# A minibinder against the thiamine biosynthesis protein ThiS

The starting design is a helical, 80-residue minibinder that sits across strands and loops of ThiS, a thiamine biosynthesis protein from Burkholderiales.

Target sequence: MSGPPSHEDAMVTVHLEGRGCRLARGSTLADLLRLLGHAPEAITTAVNGEFVARALRAGHVLQDGDEILLFQPIVGG

Starting design: SEKEEIRKLLREILLKNFKIEKSDSDDEAGRKFDEVSRKLIEELAEKFKGNAKVRYAHSEYKKSGLPSVFMFIITAYLEQ

A model of the two together, with the target as the first chain:
């Protein structure tokens, strides 16, 4: 009995603050934030140690092994 | 491994030292990130001065003046 071929090539794994997260290949940083429920203005992001401006997130295609850090604003006094 | 130690320290320094305010524009956030990155690079270069790739990345950073040069080299190294 043959099954369908594996679709593991259709997925990438990124590391969101040290935790593995599987996404469809071609997903962008903007897509990830949308899935996580983060408002764009409420968060700042870096990928692999490089700041990614809000305007650039939709064009930033995530790659296998990417390290993503999210920075929420400091609650000021 | 030394790669994992570098990865961990890079993450720890950024999470500890990069502070953003709700009122910061992308430009202000980018400038603050740049300042933290410069301090991080000097810390990594000193702590891992026995690592040839770190020394190379630091040298290229010093030539260019750009933290992104260091980060690109180190990230590529860590992913190999």
């Amino acid at each position: 009995m043959s099954g369908p071929p594996s679709h593991e090539d259709a997925m990438v794994t990124v590391h969101l603050e040290g935790r593995g997260c599987r996404l469809a290949r071609g997903s962008t940083l903007a897509d990830l934030l949308r899935l996580l429920g983060h408002a764009p203005e409420a968060i700042t992001t870096a990928v692999n140690g490089e700041f990614v401006a809000r305007a650039l997130r939709a064009g930033h295609v995530l790659q296998d092994g990417d390290e993503i850090l999210l920075f929420q604003p400091i609650v000021g006094g | 491994s030394e790669k994992e130690e570098i990865r961990k320290l890079l993450r720890e320094i950024l999470l500890k030292n990069f502070k953003i305010e709700k009122s910061d524009s992308d430009d202000e956030a980018g400038r603050k990130f740049d300042e933290v990155s410069r301090k991080l690079i000097e810390e990594l270069a000193e702590k891992f001065k026995g690592n040839a790739k770190v020394r190379y990345a630091h040298s290229e950073y010093k030539k260019s003046g750009l933290p992104s040069v260091f980060m690109f080299i180190i990230t590529a190294y860590l992913e190999q």

The binder's first helix lies against target Glu67, Leu69 and Phe71, and the following loop reaches target Thr44, Phe71, Pro73 and Ile74. Helix 2 covers a target patch running from Ala46 to Arg54, while helix 4 meets the target loop from Asn48 to Glu50.

All structures and binding effects described here come from computation and await experimental testing. Each candidate is made from the best design so far, the incumbent, and compared with it.

## Thr75Leu

Binder Thr75, in helix 4, rests against target Asn48 and hydrogen-bonds to its backbone. With leucine here, the candidate is predicted to bind more weakly. It cannot be placed reliably on the target, so its contacts are unknown. A purely hydrocarbon side chain probably suits this polar spot poorly.

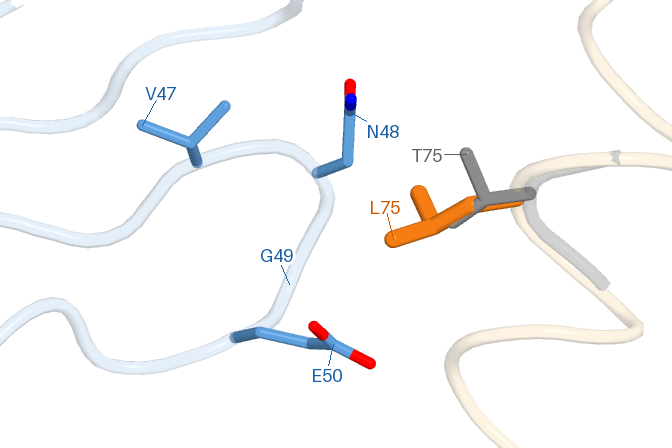
Thr75Leu is overlaid on the incumbent's pose, with the old side chain gray, the new one orange, and target Val47, Asn48, Gly49 and Glu50 blue. These views use one predicted model apiece and draw its polar contacts as dashes; the discussion ignores those that don't recur across predictions.

## Leu15Glu

Leu15, in the binder's first helix, leans on target Phe71. Glutamate reduces predicted binding and leaves the arrangement of the complex uncertain. The likely cost is the exchange of a nonpolar partner for a carboxylate, which prefers water to an aromatic surface.

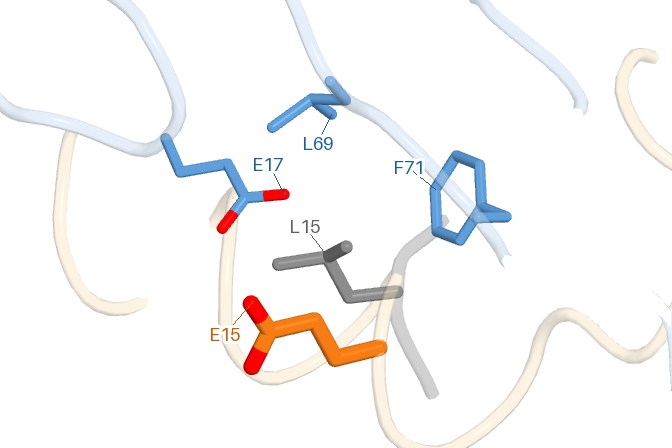
Leu15Glu is shown with target Glu17, Leu69 and Phe71.

## Leu14Phe

The neighbouring binder residue, Leu14, touches target Leu69 and Phe71. With phenylalanine, predicted binding is essentially unchanged, and the incumbent stays. The ring meets the same partners, while binder Ser68 gains a contact with target Glu50. This patch seems to accept either hydrophobic shape.

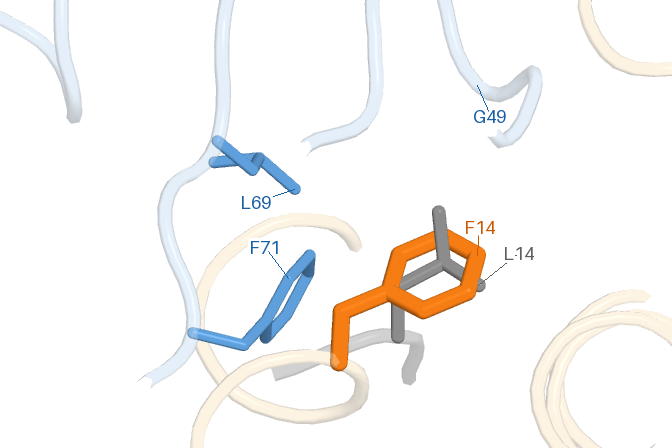
Leu14Phe is shown with target Gly49, Leu69 and Phe71.

## Met71Phe

Binder Met71, in helix 4, lies over target Gly49 and Glu50. When it becomes phenylalanine, the modelled interaction gets weaker, and no dependable binding geometry emerges. Flexible methionine may follow the contour of this loop in a way that a rigid ring cannot.

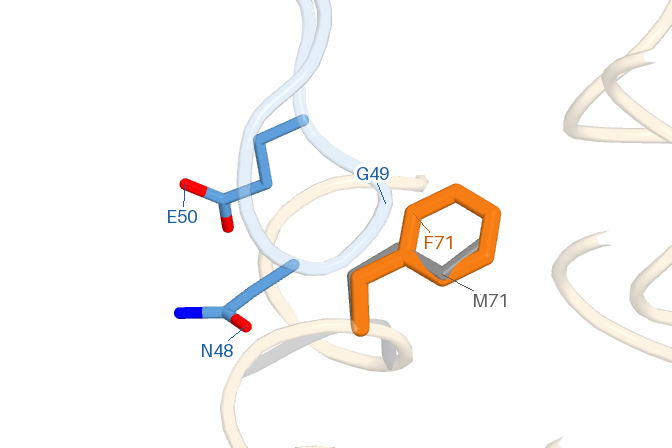
Met71Phe is overlaid on the incumbent's pose beside target Asn48, Gly49 and Glu50.

## Arg11Pro

Arg11, in binder helix 1, forms a salt bridge with target Glu67 and touches target Leu69. Proline is predicted to be harmful, and the candidate's placement is unresolved. Two causes are plausible: proline cannot form the charge pair, and it lacks the backbone amide hydrogen that helps maintain a helix.

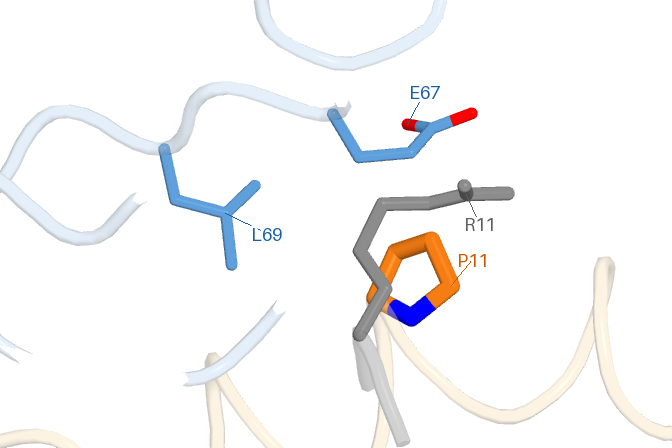
Arg11Pro is overlaid on the incumbent's pose beside target Glu67 and Leu69.

## Phe33Ile

From binder helix 2, Phe33 spreads across target Ala46, Gly49, Glu50 and Phe51. The isoleucine candidate is predicted to bind worse, and its contacts cannot be assigned with confidence. Isoleucine is also hydrophobic, which suggests that the reach and flat face of the ring matter here.

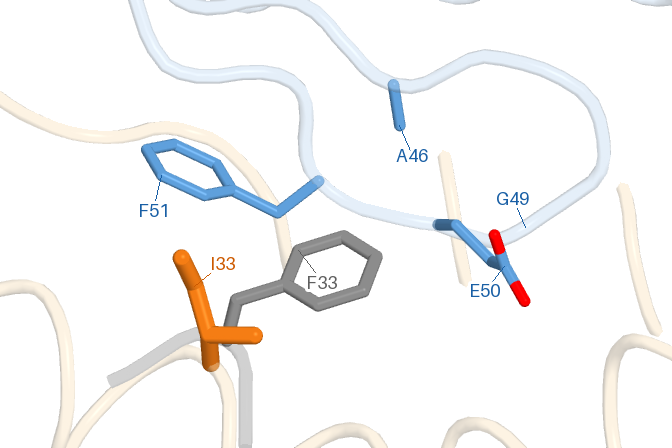
Phe33Ile is overlaid on the incumbent's pose beside target Ala46, Gly49, Glu50 and Phe51.

## Ile20Pro

Ile20, in the binder loop after helix 1, touches target Pro73 and shares a backbone hydrogen bond with target Ile74. With proline, the candidate is predicted to bind much more tightly and becomes the incumbent.

Pro20 keeps the hydrogen bond but now nestles against target Thr44 and Phe71. Target Ile74 also gains a contact with binder Glu21 and a backbone hydrogen bond with binder Lys22. Proline restricts backbone rotation, and it may hold this loop in a shape that pairs well with the target's chain.

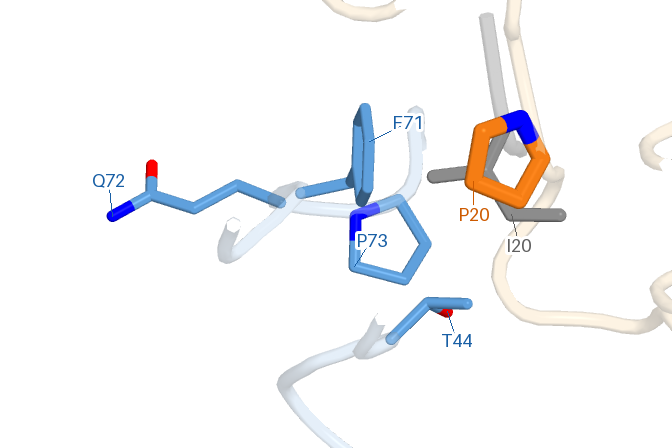
Ile20Pro is shown with target Thr44, Phe71, Gln72 and Pro73.

## Ala29Leu

Binder Ala29, in helix 2, sits against target Phe51. Enlarging it to leucine greatly reduces predicted binding. Leucine still touches the same ring, so the contacts alone do not explain the loss. Its bulk may keep the helix from settling closely onto the target.

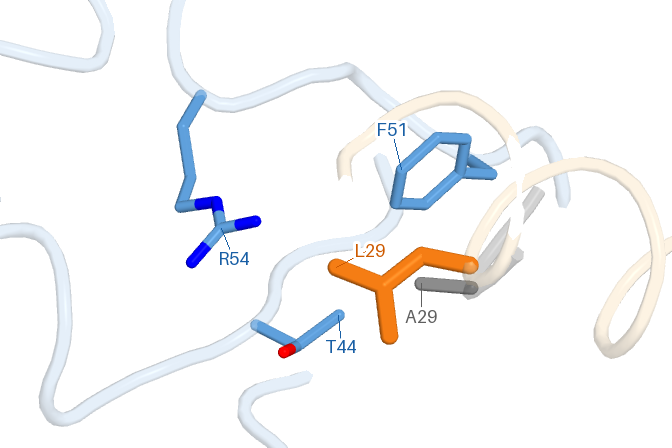
Ala29Leu is shown with target Thr44, Phe51 and Arg54.

## Asp26Met

In the incumbent, Asp26 of helix 2 touches target Ala53 and Arg54, forms a salt bridge with that arginine, and hydrogen-bonds to the target backbone at Arg54 and Ala55. Methionine makes the modelled interaction far weaker, with no trustworthy placement of the binder. It probably cannot replace a carboxylate that satisfies both a positive charge and backbone amides.

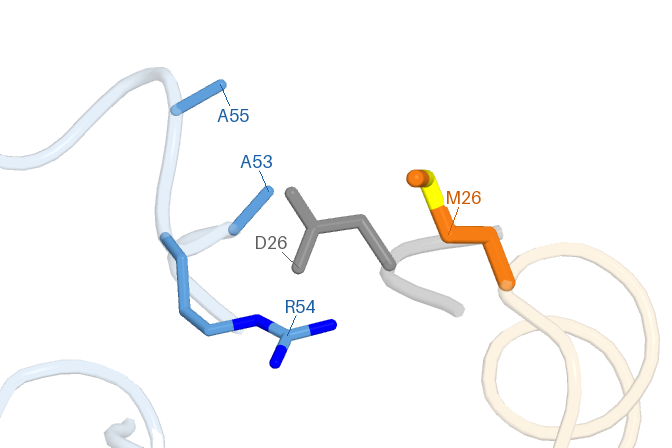
Asp26Met is overlaid on the incumbent's pose beside target Ala53, Arg54 and Ala55.

## Glu79Lys

Binder Glu79, near the end of helix 4, only grazes target Gly65. Reversing its charge with lysine improves predicted binding, and the mutation is carried forward alongside Ile20Pro. Lys79 lies against target Gly65 and forms a salt bridge with target Asp66. The gain likely comes from presenting a complementary charge to an acidic loop.

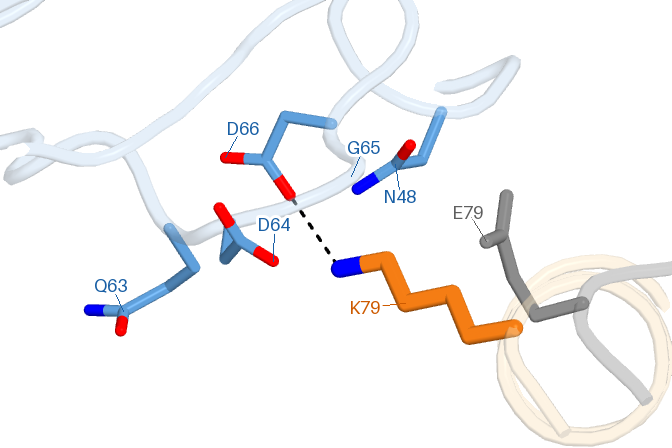
Glu79Lys is shown with target Asn48, Gln63, Asp64, Gly65 and Asp66.

## Phe33Ser

Binder Phe33 still covers target Ala46, Gly49, Glu50 and Phe51 in the new incumbent. With serine in its place, the candidate is predicted to bind far worse and has no well-defined position on the target. A small hydroxyl side chain presumably leaves most of that surface uncovered.

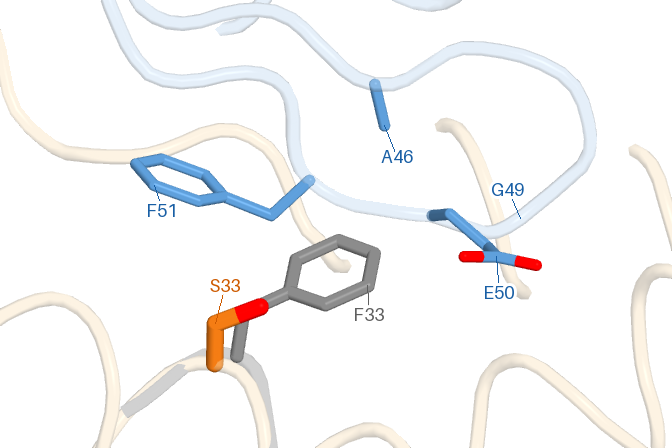
Phe33Ser is overlaid on the incumbent's pose beside target Ala46, Gly49, Glu50 and Phe51.

## Phe33Arg

Arginine puts a long, charged side chain where binder Phe33 meets the same target patch. The mutation is predicted to be very harmful, and the geometry of the complex is again uncertain. Neither length nor a possible attraction to target Glu50 appears to make up for the aromatic ring.

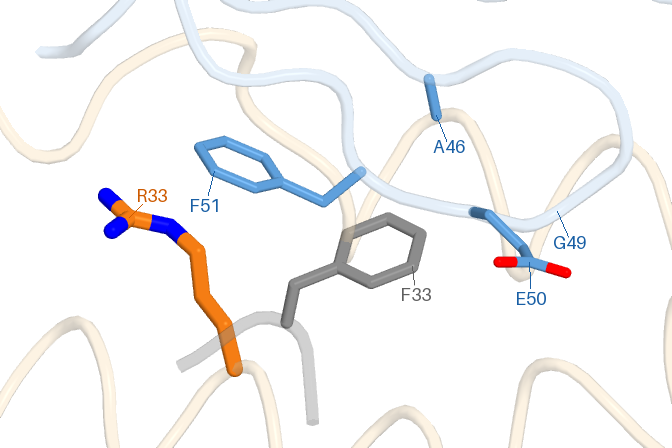
Phe33Arg is overlaid on the incumbent's pose beside target Ala46, Gly49, Glu50 and Phe51.

## Ser23Ile

Binder Ser23, in the loop before helix 2, hydrogen-bonds to the backbone of target Gly77. With isoleucine, the modelled interaction gets much weaker.

Ile23 finds no lasting partner on the target. Binder Pro20 loses target Thr44, and target Ile74 loses both its contact with binder Glu21 and its hydrogen bond with binder Lys22, although binder Phe33 gains a contact with target Phe71. A bulky, branched residue seems to unsettle the loop well beyond its own position.

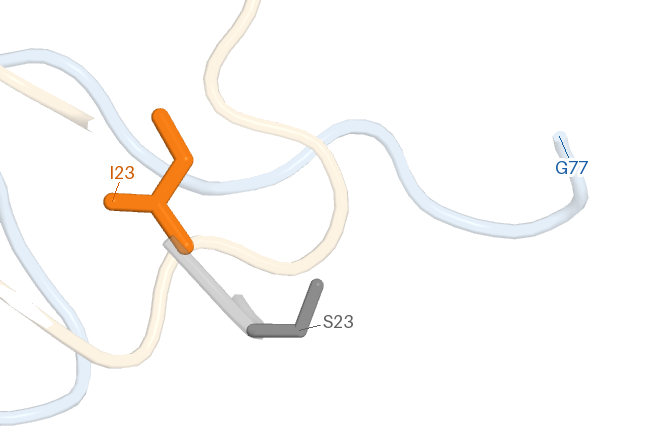
Ser23Ile is shown with target Gly77.

## Met71Val

Valine shortens the side chain where binder Met71 meets target Gly49 and Glu50. The candidate is predicted to bind more weakly. Valine retains both partners, so no lost contact accounts for the result. Taken with Met71Phe, it suggests that a long, pliable, unbranched side chain fits this loop more closely.

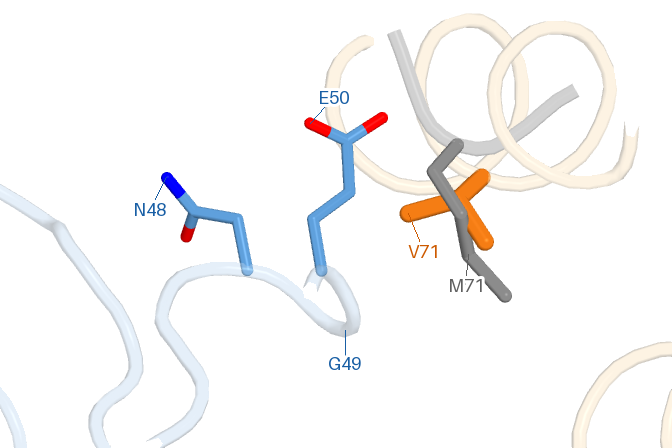
Met71Val is shown with target Asn48, Gly49 and Glu50.

## Ser68Met

Ser68, in binder helix 4, makes only glancing contact with target Glu50. Methionine here reduces predicted binding. Its contact with that glutamate is just as marginal, leaving the cause unclear. The mutation may add nonpolar surface that the target does not bury.

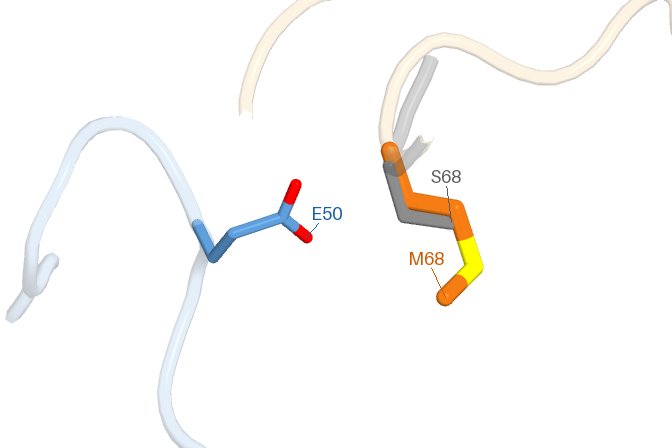
Ser68Met is shown with target Glu50.

## Thr75Gln

In the current incumbent, binder Thr75 touches target Asn48 without the hydrogen bond seen at the start. Glutamine is predicted to be harmless but offers no clear gain, so threonine stays. Gln75 keeps the same contact. The contrast with leucine, though tested in an earlier design, suggests that polarity matters more here than exact size.

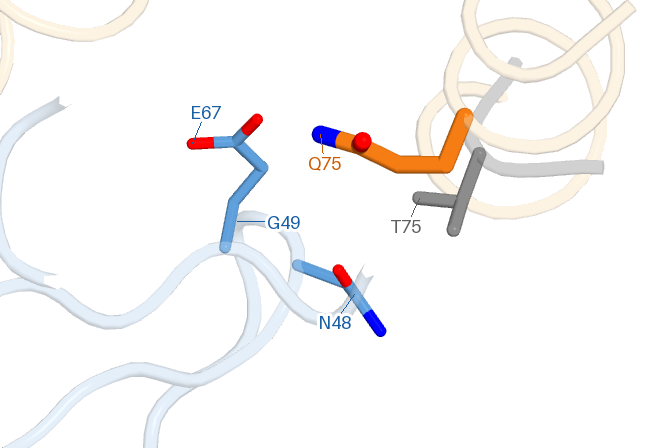
Thr75Gln is shown with target Asn48, Gly49 and Glu67.

## Leu10Arg

Binder Leu10, in helix 1, has no persistent contact with the target. The arginine candidate is predicted to bind better and becomes the incumbent.

Arg10 reaches target Asn48 and Gly49 and hydrogen-bonds to the backbone of that asparagine. Elsewhere, binder Lys79 gains a hydrogen bond to the backbone of target Asp64. Arginine's length and hydrogen-donating tip probably let it engage a carbonyl that leucine cannot use.

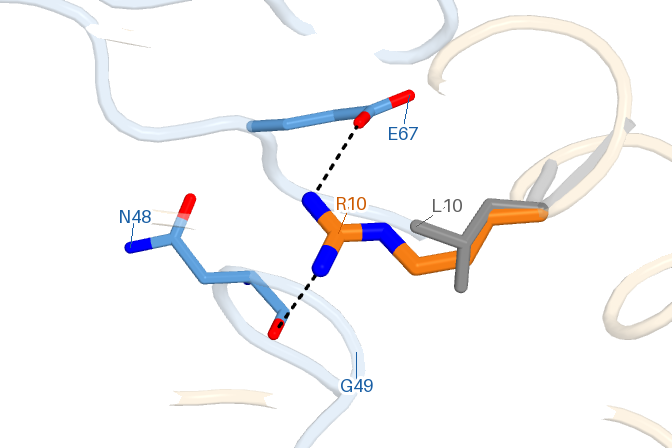
Leu10Arg is shown with target Asn48, Gly49 and Glu67.

## Ile20Pro + Glu79Lys + Leu10Arg

The best design of the series carries these three mutations. It is predicted to bind far more tightly than the starting design, and its interface is modelled with confidence.

Final design: SEKEEIRKLRREILLKNFKPEKSDSDDEAGRKFDEVSRKLIEELAEKFKGNAKVRYAHSEYKKSGLPSVFMFIITAYLKQ

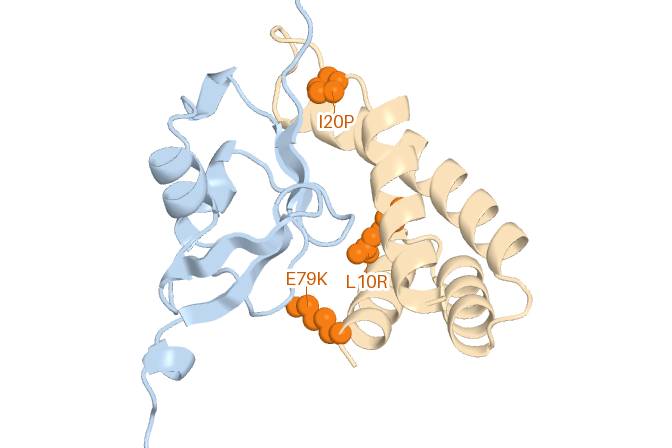
The whole final complex shows the target in pale blue and the binder in pale orange, with the side chains from Ile20Pro + Glu79Lys + Leu10Arg as orange spheres.

## What ThiS wants from a binder

The predictions favor a nonpolar centre with closely matched shapes. Over the target surface from Gly49 to Phe51, they prefer an aromatic ring at binder position 33, a small alanine at 29 and a flexible methionine at 71. Beside target Leu69 and Phe71, they favor hydrophobic residues, with leucine at binder position 15 and either leucine or phenylalanine at 14.

Around this centre, they favor complementary charges and hydrogen bonds to the target's backbone. Binder Asp26, Arg11 and Lys79 pair with target Arg54, Glu67 and Asp66, respectively. Target Asn48 is well served by a long hydrogen-bond donor at binder position 10 and a polar residue at 75. In the binder loop, proline at 20 and a small, polar serine at 23 appear to support backbone pairing with target Ile74.

The binder changes to avoid, according to the predictions, are losing the ring at 33, adding bulk at 29, replacing methionine at 71 with a rigid or branched side chain, and introducing an acid at 15 or proline at 11. Extra hydrophobic surface is no general remedy: at binder positions 23, 26, 68 and 75, the polar residue is predicted to bind better than its nonpolar replacement.